A phenylalanine on one strand of the target, a bacterial DUF4258 domain-containing protein, offers its ring to a cluster of side chains from a 74-residue minibinder. All structures and outcomes here are computed, and none has been checked by experiment.

Target sequence: MSKIGVHPRVARRHPEVTPEDVAAAMRGMISYRQRPTGEWLAVGLDGRGRLIELVYQYDEEDDFFFVFHGMTPPSGKTLRELGLER

Starting binder: MLTFKEDMEMAKRGNPRYHRFPVNLEGYNRELLGRALAFLARAIREGESPRAVRLFARIARKVLRMVIRELRQQ

Predicted complex (target, then binder):
């Protein structure tokens, strides 16, 4: 069964994004792309209607998503990179 | 890096410092579509800027496509 792990630094750096918010946004991911360095950039819609910018590593062997960055709102650069804004 | 890999391994093993959550079951994209449509409708009803309405409309469209793709695989 797939699991989502959330690094504690996410809420430490961005207190407006709790681990529960991260998980909701991961389940509600609407756009994503893998960066050349291997990690994934994504935007998800959380349970409160916020767009959450996320960066995670996916461990395919263990089917595990490890989220180490999350913030809201997404940066303009992120929205453009993911095709959500021009 | 070893530190990043160690952090991930501790999270996989259930170390209480790292929060873990299951991935939701089948049908979650339909629930997500309902939420996206509700947020779009609220943005329109409350007179949010055209930019905000367009953003939520774009989001609803993407989620709808996800739902259609999921249903076609069934």
């Amino acid at each position: 069964m797939s699991k989502i792990g959330v690094h504690p630094r996410v809420a430490r750096r961005h207190p407006e994004v709790t681990p529960e918010d991260v998980a909701a946004a991961m389940r509600g991911m609407i756009s994503y792309r893998q960066r050349p360095t291997g990690e994934w950039l994504a935007v998800g819609l959380d349970g409160r209607g916020r767009l959450i910018e996320l960066v995670y590593q996916y461990d395919e062997e263990d089917d595990f998503f490890f989220v180490f960055h999350g913030m809201t709102p997404p940066s303009g650069k992120t929205l453009r990179e993911l095709g959500l804004e021009r | 890096m070893l530190t990043f890999k160690e952090d991930m391994e501790m999270a996989k093993r259930g170390n209480p410092r790292y929060h873990r959550f299951p991935v939701n079951l089948e049908g979650y994209n339909r629930e997500l579509l309902g939420r996206a449509l509700a947020f779009l409708a609220r943005a329109i009803r409350e007179g949010e800027s055209p930019r905000a309405v367009r953003l939520f409309a774009r989001i609803a469209r993407k989620v709808l496509r996800m739902v259609i793709r999921e249903l076609r695989q069934q």

That phenylalanine is target F66, covered by the binder's first helix and the loop after it. The binder's strand pairs with target S2, I4 and V6, while its second and third helices lie against target I30, L45 and L51. Each trial makes substitutions in the current lead, the best binder so far, and is compared with it.

Does F21->Y help or hurt predicted binding? Neither. Either ring on the binder's strand lies against target V6, P19, E20 and A23, and the backbone pairing with target I4 persists. Tyrosine adds a hydrogen bond to the backbone of target E20 without evident benefit, so F21 stays.

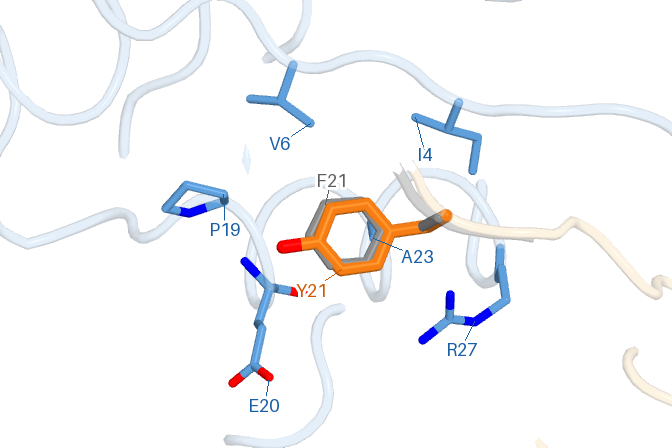
F21->Y beside target V6, P19, E20 and A23, with the old side chain gray, the new one orange and target residues blue. In every panel, a dashed line is a polar contact in that particular model; only those that persist from model to model count as bonds in the text.

Would the K62->R variant be a stronger or a weaker candidate for binding? Neither; it seems equivalent in the prediction. On the third helix, lysine touches target S31 and L84, whereas arginine touches I30 and S31. One long, positive side chain appears to serve as well as the other, and K62 is retained.

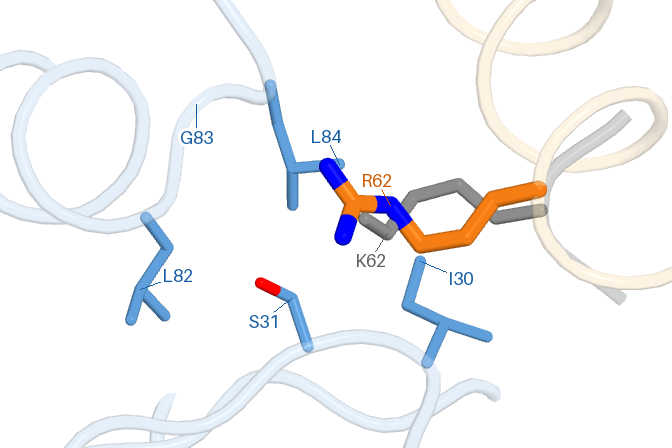
K62->R near target I30, S31 and L84.

Is the Y18->R variant a weaker or stronger partner for the target? Weaker, the prediction suggests. The binder's loop tyrosine rests against target H7, P8 and F66. The arginine variant cannot be placed reliably, so its contacts are unknown, but a flexible, charged chain may be a poor replacement for a ring among these cyclic side chains. The lead keeps Y18.

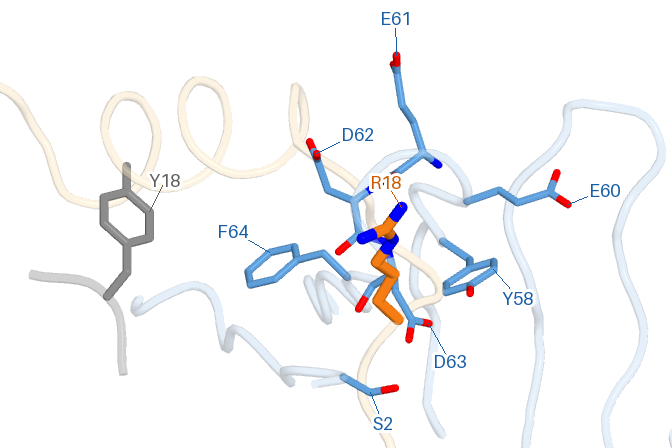
Y18->R, with the variant laid onto the earlier pose, near target Y58, E60, D62 and F64.

Would the K12->A variant bind less well than the current lead? No, it is expected to bind about as well. The first-helix lysine forms salt bridges with target D59 and D62, while alanine keeps only the contact with target F64. Those charge pairs may add little, as often happens where water competes for them. The lead is unchanged.

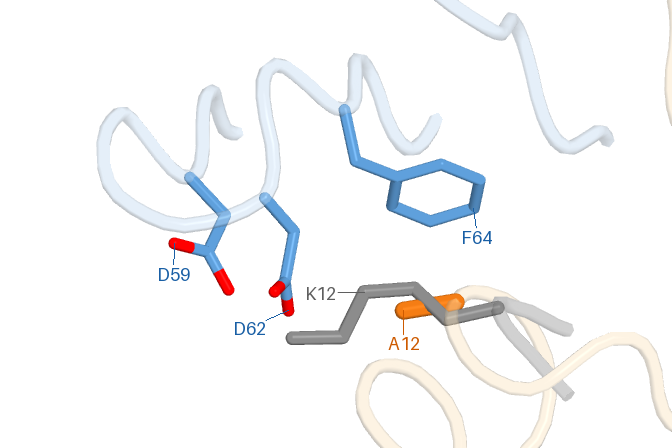
K12->A beside target D59, D62 and F64.

Does the F39->R variant still hold onto the target as well as before? Yes, and it is predicted to hold far better. The second-helix phenylalanine lies against target L45, R48 and G49, whereas arginine only grazes G49. Elsewhere, binder F56 gains contact with target L51, and binder R17 leaves target P8. Removing the ring may let the helices settle differently, though the contacts do not explain so large a gain. This variant becomes the current lead.

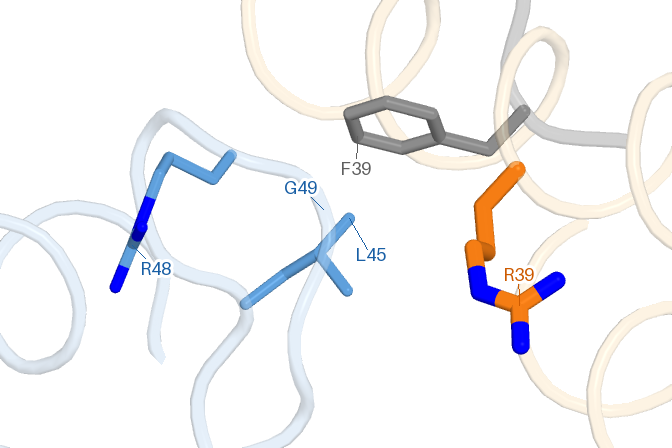
F39->R beside target L45, R48 and G49.

Do K12->R and V23->A together help or hurt? They hurt predicted binding. Binder K12 bridges to target D59 and D62, and binder V23 pairs with the backbone of target S2 while touching I4 and R27. Neither replacement keeps a stable contact. The binder also shifts, and its F4 leaves target Q57, F66 and F68. Valine may help seat the strand, but the two effects cannot be separated, and both substitutions are dropped.

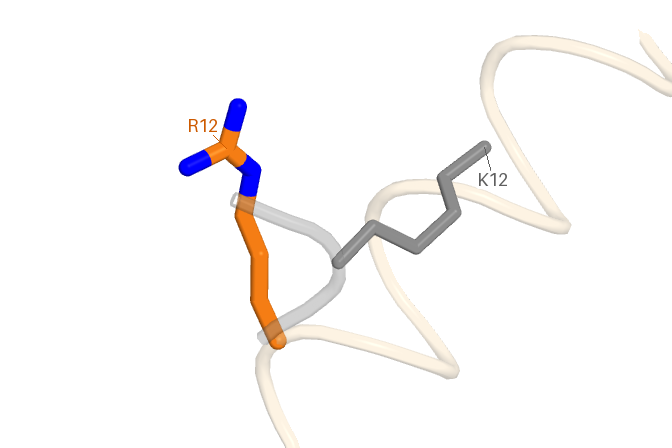
K12->R, with the old binder laid onto the new pose and no target residue near enough to draw.

Would R20->H make a stronger or a weaker candidate? Stronger, it seems from the prediction. Arginine on the binder's strand sits close to target K3, another positive charge. The smaller, mostly neutral histidine only brushes target I4, G5 and F64, so relief of repulsion is the likely benefit. H20 is carried forward.

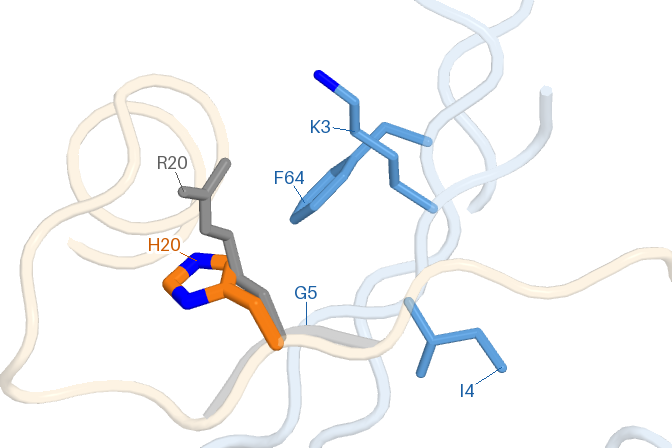
R20->H near target K3, I4, G5 and F64.

Is a variant with F4->I, K12->L and Y18->I a weaker or stronger partner? Weaker, as modelled. Binder position 4 keeps target F66 and F68 but loses Q57, and position 12 gives up its salt bridges. Position 18 keeps target F66 but trades H7 and P8 for G5. Losing the loop's ring would fit the Y18->R result, although no single substitution can be blamed. None is kept.

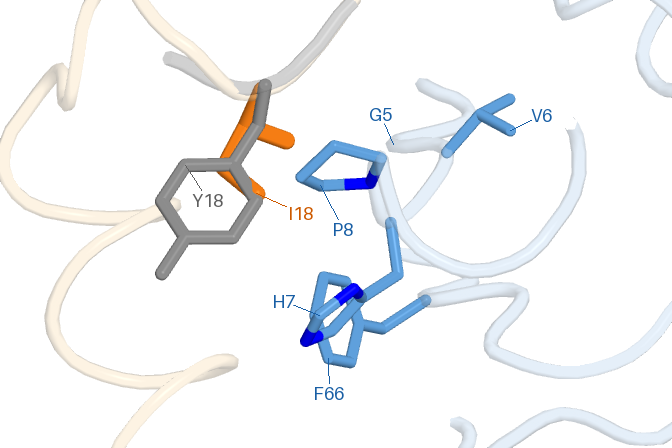
Y18->I among target G5, H7, P8 and F66.

Would a variant with H19->F, L55->K and R58->H bind less well than the current lead? Yes, less well, by prediction. Binder F19 preserves the strand pairing and adds contact with target P8. On the third helix, K55 gains a salt bridge to target E85 but loses leucine's contacts with target L79 and L84, and binder H58 hydrogen-bonds to the backbone of target G83 instead of L84. Lost hydrophobic packing may outweigh the additions, but the cause is not isolated. The lead stands.

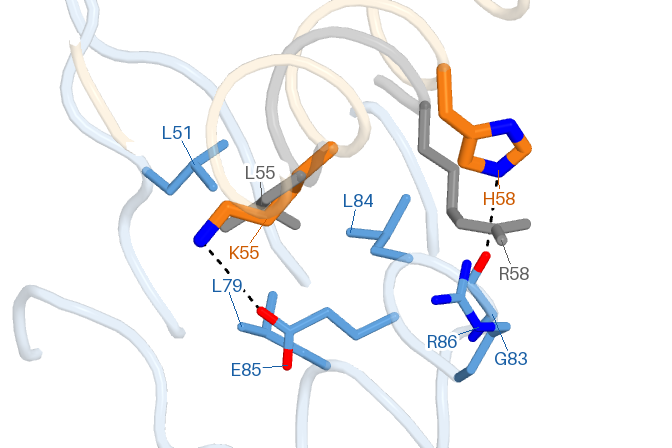
L55->K and R58->H near target L51, L79, G83, L84 and E85.

With K12->M, F21->S and V63->D, does the binder hold on as well as before? No, its predicted hold is far weaker. Methionine keeps lysine's packing without its salt bridges. Serine retains the backbone pairing and hydrogen-bonds to target R27, but vacates the ring's place against target V6, P19, E20 and A23. Aspartate, like valine, scarcely reaches target I30, yet brings a charge near that nonpolar residue. The missing ring and the new charge are both plausible causes, and the whole set is discarded.

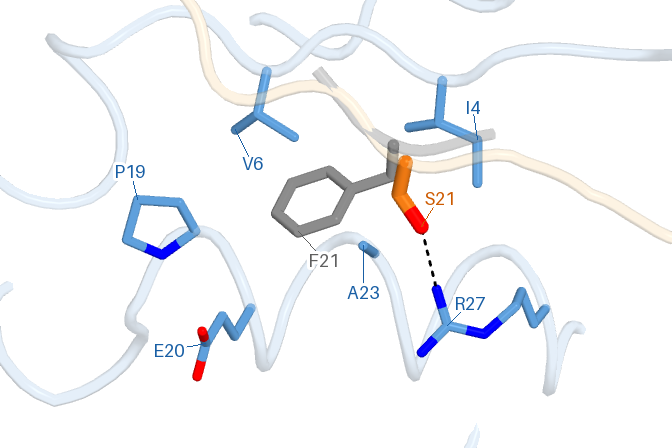
F21->S beside target V6, P19, E20, A23 and R27.

Do Y18->F and K62->R help or hurt? Neither, in the prediction. Phenylalanine preserves tyrosine's contacts with target H7, P8 and F66, suggesting that the hydroxyl is dispensable. Arginine adds hydrogen bonds to target S31 and the backbone of target G83, yet the pair brings no net gain and is not adopted.

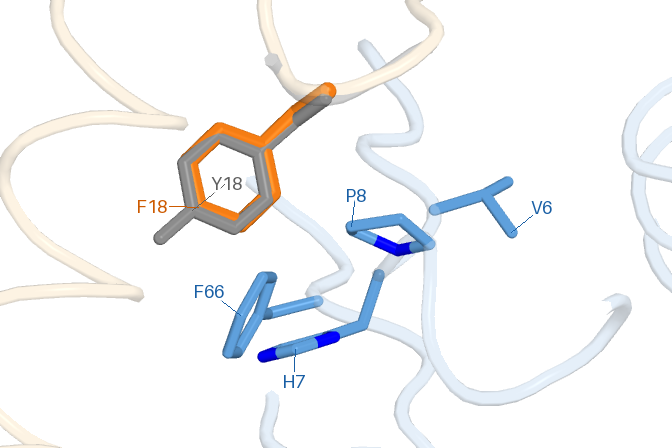
Y18->F against target H7, P8 and F66.

Would Y18->F with P22->E make a stronger or a weaker candidate? Stronger, it seems, as computed. The binder's loop ring again keeps its contacts. On the strand, proline touches target M1, whereas glutamate lies against target K3, and binder L25 gains contact with target S2. A negative side chain should suit the nearby lysine, and removing proline may favor the strand, though P22->E is never tested alone. Both substitutions enter the lead.

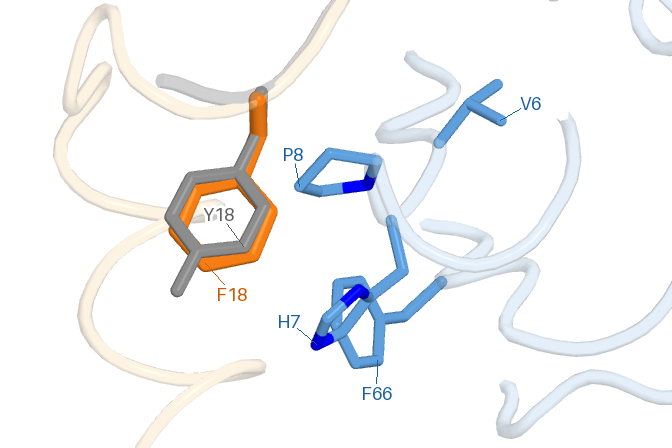
Y18->F with target V6, H7, P8 and F66.

Is the F4->I variant a weaker or stronger partner? Apparently neither, as modelled. In the current lead, this first-helix phenylalanine touches target R9 and F68, while isoleucine touches F66 and F68. A smaller hydrophobic side chain seems sufficient, which hints that this substitution is not by itself behind the earlier loss with K12->L and Y18->I. F4 stays.

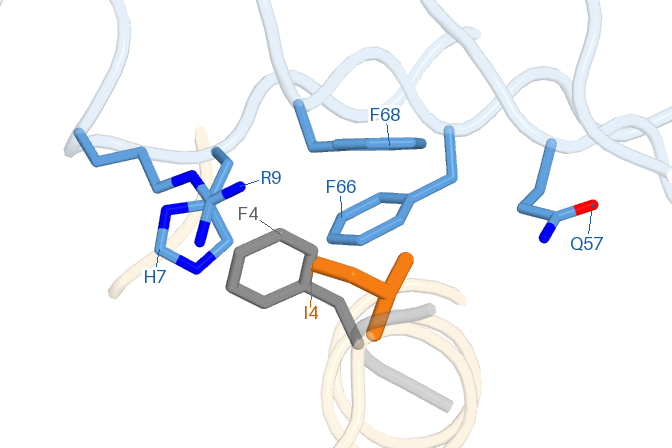
F4->I near target R9, F66 and F68.

Would the F4->E variant bind less well than the current lead? No, it is predicted to bind about as well. Glutamate still touches target F68 and forms a salt bridge with target R9. The charge pair may compensate for the ring, or this position may simply contribute little. The lead again keeps F4.

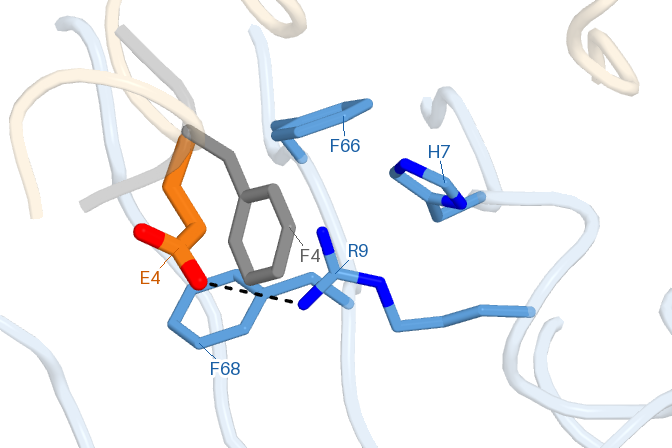
F4->E near target H7, R9, F66 and F68.

Does the I59->H variant still hold onto the target as well as before? No, it is expected to hold far less well. The third-helix isoleucine sits against target I30 and L51. Histidine touches target L45 and L51 instead, and binder K62 loses target I30 and S31. A flat, polar ring probably fits this hydrophobic patch poorly, and new hydrogen bonds from binder R35 to the target backbone do not rescue it. I59 remains.

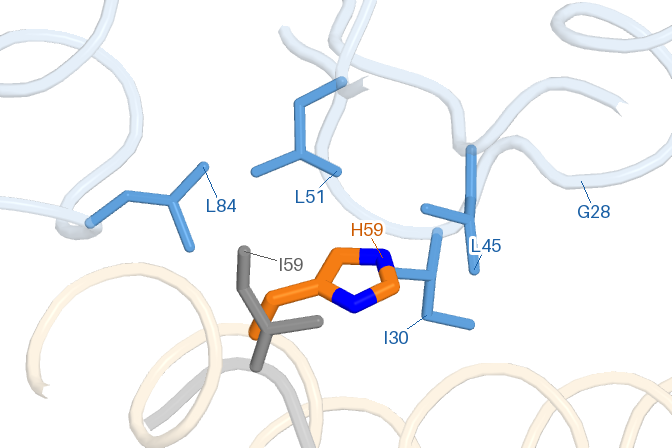
I59->H among target I30, L45 and L51.

Does R35->K help or hurt predicted binding? Neither. Both second-helix side chains only skim target L45, D46 and G47. With the charge preserved and so little contact at stake, the exchange seems to matter little, and R35 is retained.

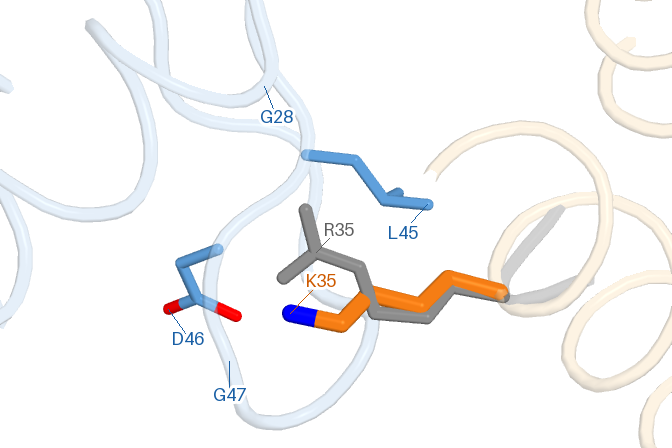
R35->K near target L45, D46 and G47.

Would K12->A make the current lead a stronger or a weaker candidate? Neither; the predictions seem equivalent. Alanine again gives up the salt bridges to target D59 and D62 while touching F64. The same result in a second background supports the inference that these bridges are dispensable. The lead does not change.

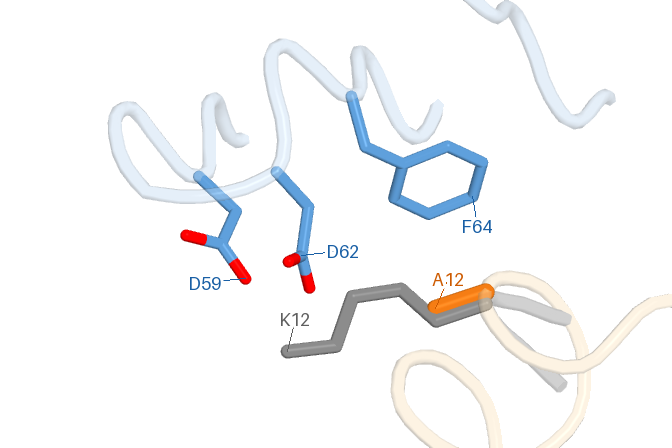
K12->A with target D59, D62 and F64.

Is the I59->V variant a weaker or stronger partner? Apparently neither, by prediction. Valine is one carbon smaller but still reaches target I30 and L51. Set beside the histidine result, this suggests that a branched, nonpolar side chain matters more than its exact length. The lead keeps I59.

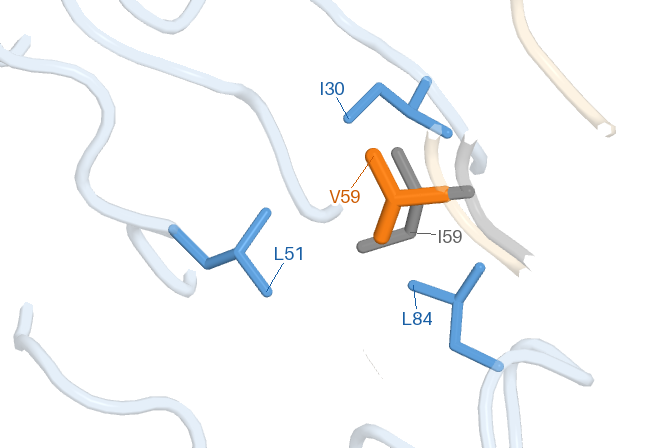
I59->V beside target I30, L51 and L84.

Would a variant with D7->E, L25->F and R35->I bind less well than the current lead? No, it is predicted to bind better. On the first helix, glutamate keeps aspartate's hydrogen bond to target H7 and contact with F66, and its longer chain adds a salt bridge to target R9. The loop phenylalanine offers a larger surface to the same target residues as leucine, S2, R27 and F65. Isoleucine remains at the fringe, near target D46, G47 and G49, while binder I59 gains target L45. Any of the substitutions could contribute, and all are kept.

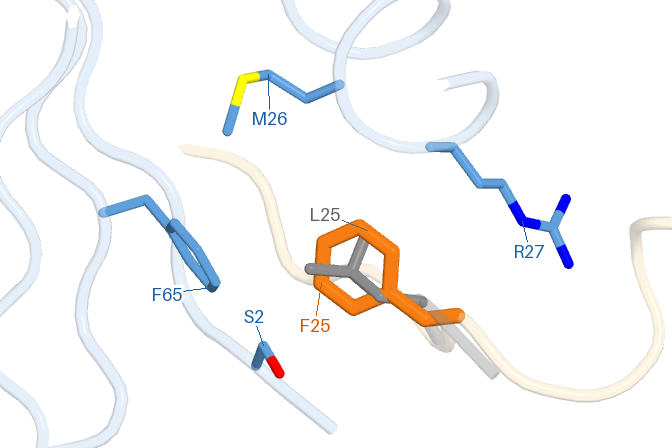
L25->F against target S2, M26, R27 and F65.

This last variant is the best overall, with a confidently predicted interface that ranks far above the start. It carries D7->E, Y18->F, R20->H, P22->E, L25->F, R35->I and F39->R.

Final binder: MLTFKEEMEMAKRGNPRFHHFEVNFEGYNRELLGIALARLARAIREGESPRAVRLFARIARKVLRMVIRELRQQ

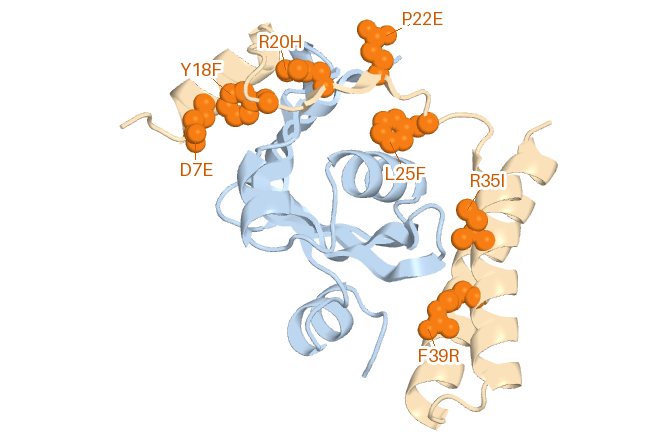
The whole final complex, with the target pale blue, the binder pale orange and side chains that differ from the start shown as orange spheres.

The predictions favor a binder whose strand pairs with target V6, I4 and S2 through positions 19, 21 and 23, with nonpolar packing on either side. They favor an aromatic ring at binder position 18 against target H7, P8 and F66, and a branched hydrophobic residue at binder position 59 against target I30 and L51. On the less direct evidence of combined substitutions, they also favor keeping the binder's ring at 21, valine at 23 and leucine at 55. Binder E7 near target R9, binder E22 near target K3 and binder F25 against target F65 all belong to favorable combinations, as does binder I35.

Arginine is much preferred to phenylalanine at binder position 39, for unclear reasons. Binder positions 4, 12 and 62 tolerate the single substitutions tried, and an extra hydrogen bond or salt bridge does not reliably improve a design. The predictions argue against placing a positive charge at binder position 20 beside target K3, removing the binder's rings at 18 and 21, or putting a polar side chain into the target's I30 and L51 patch.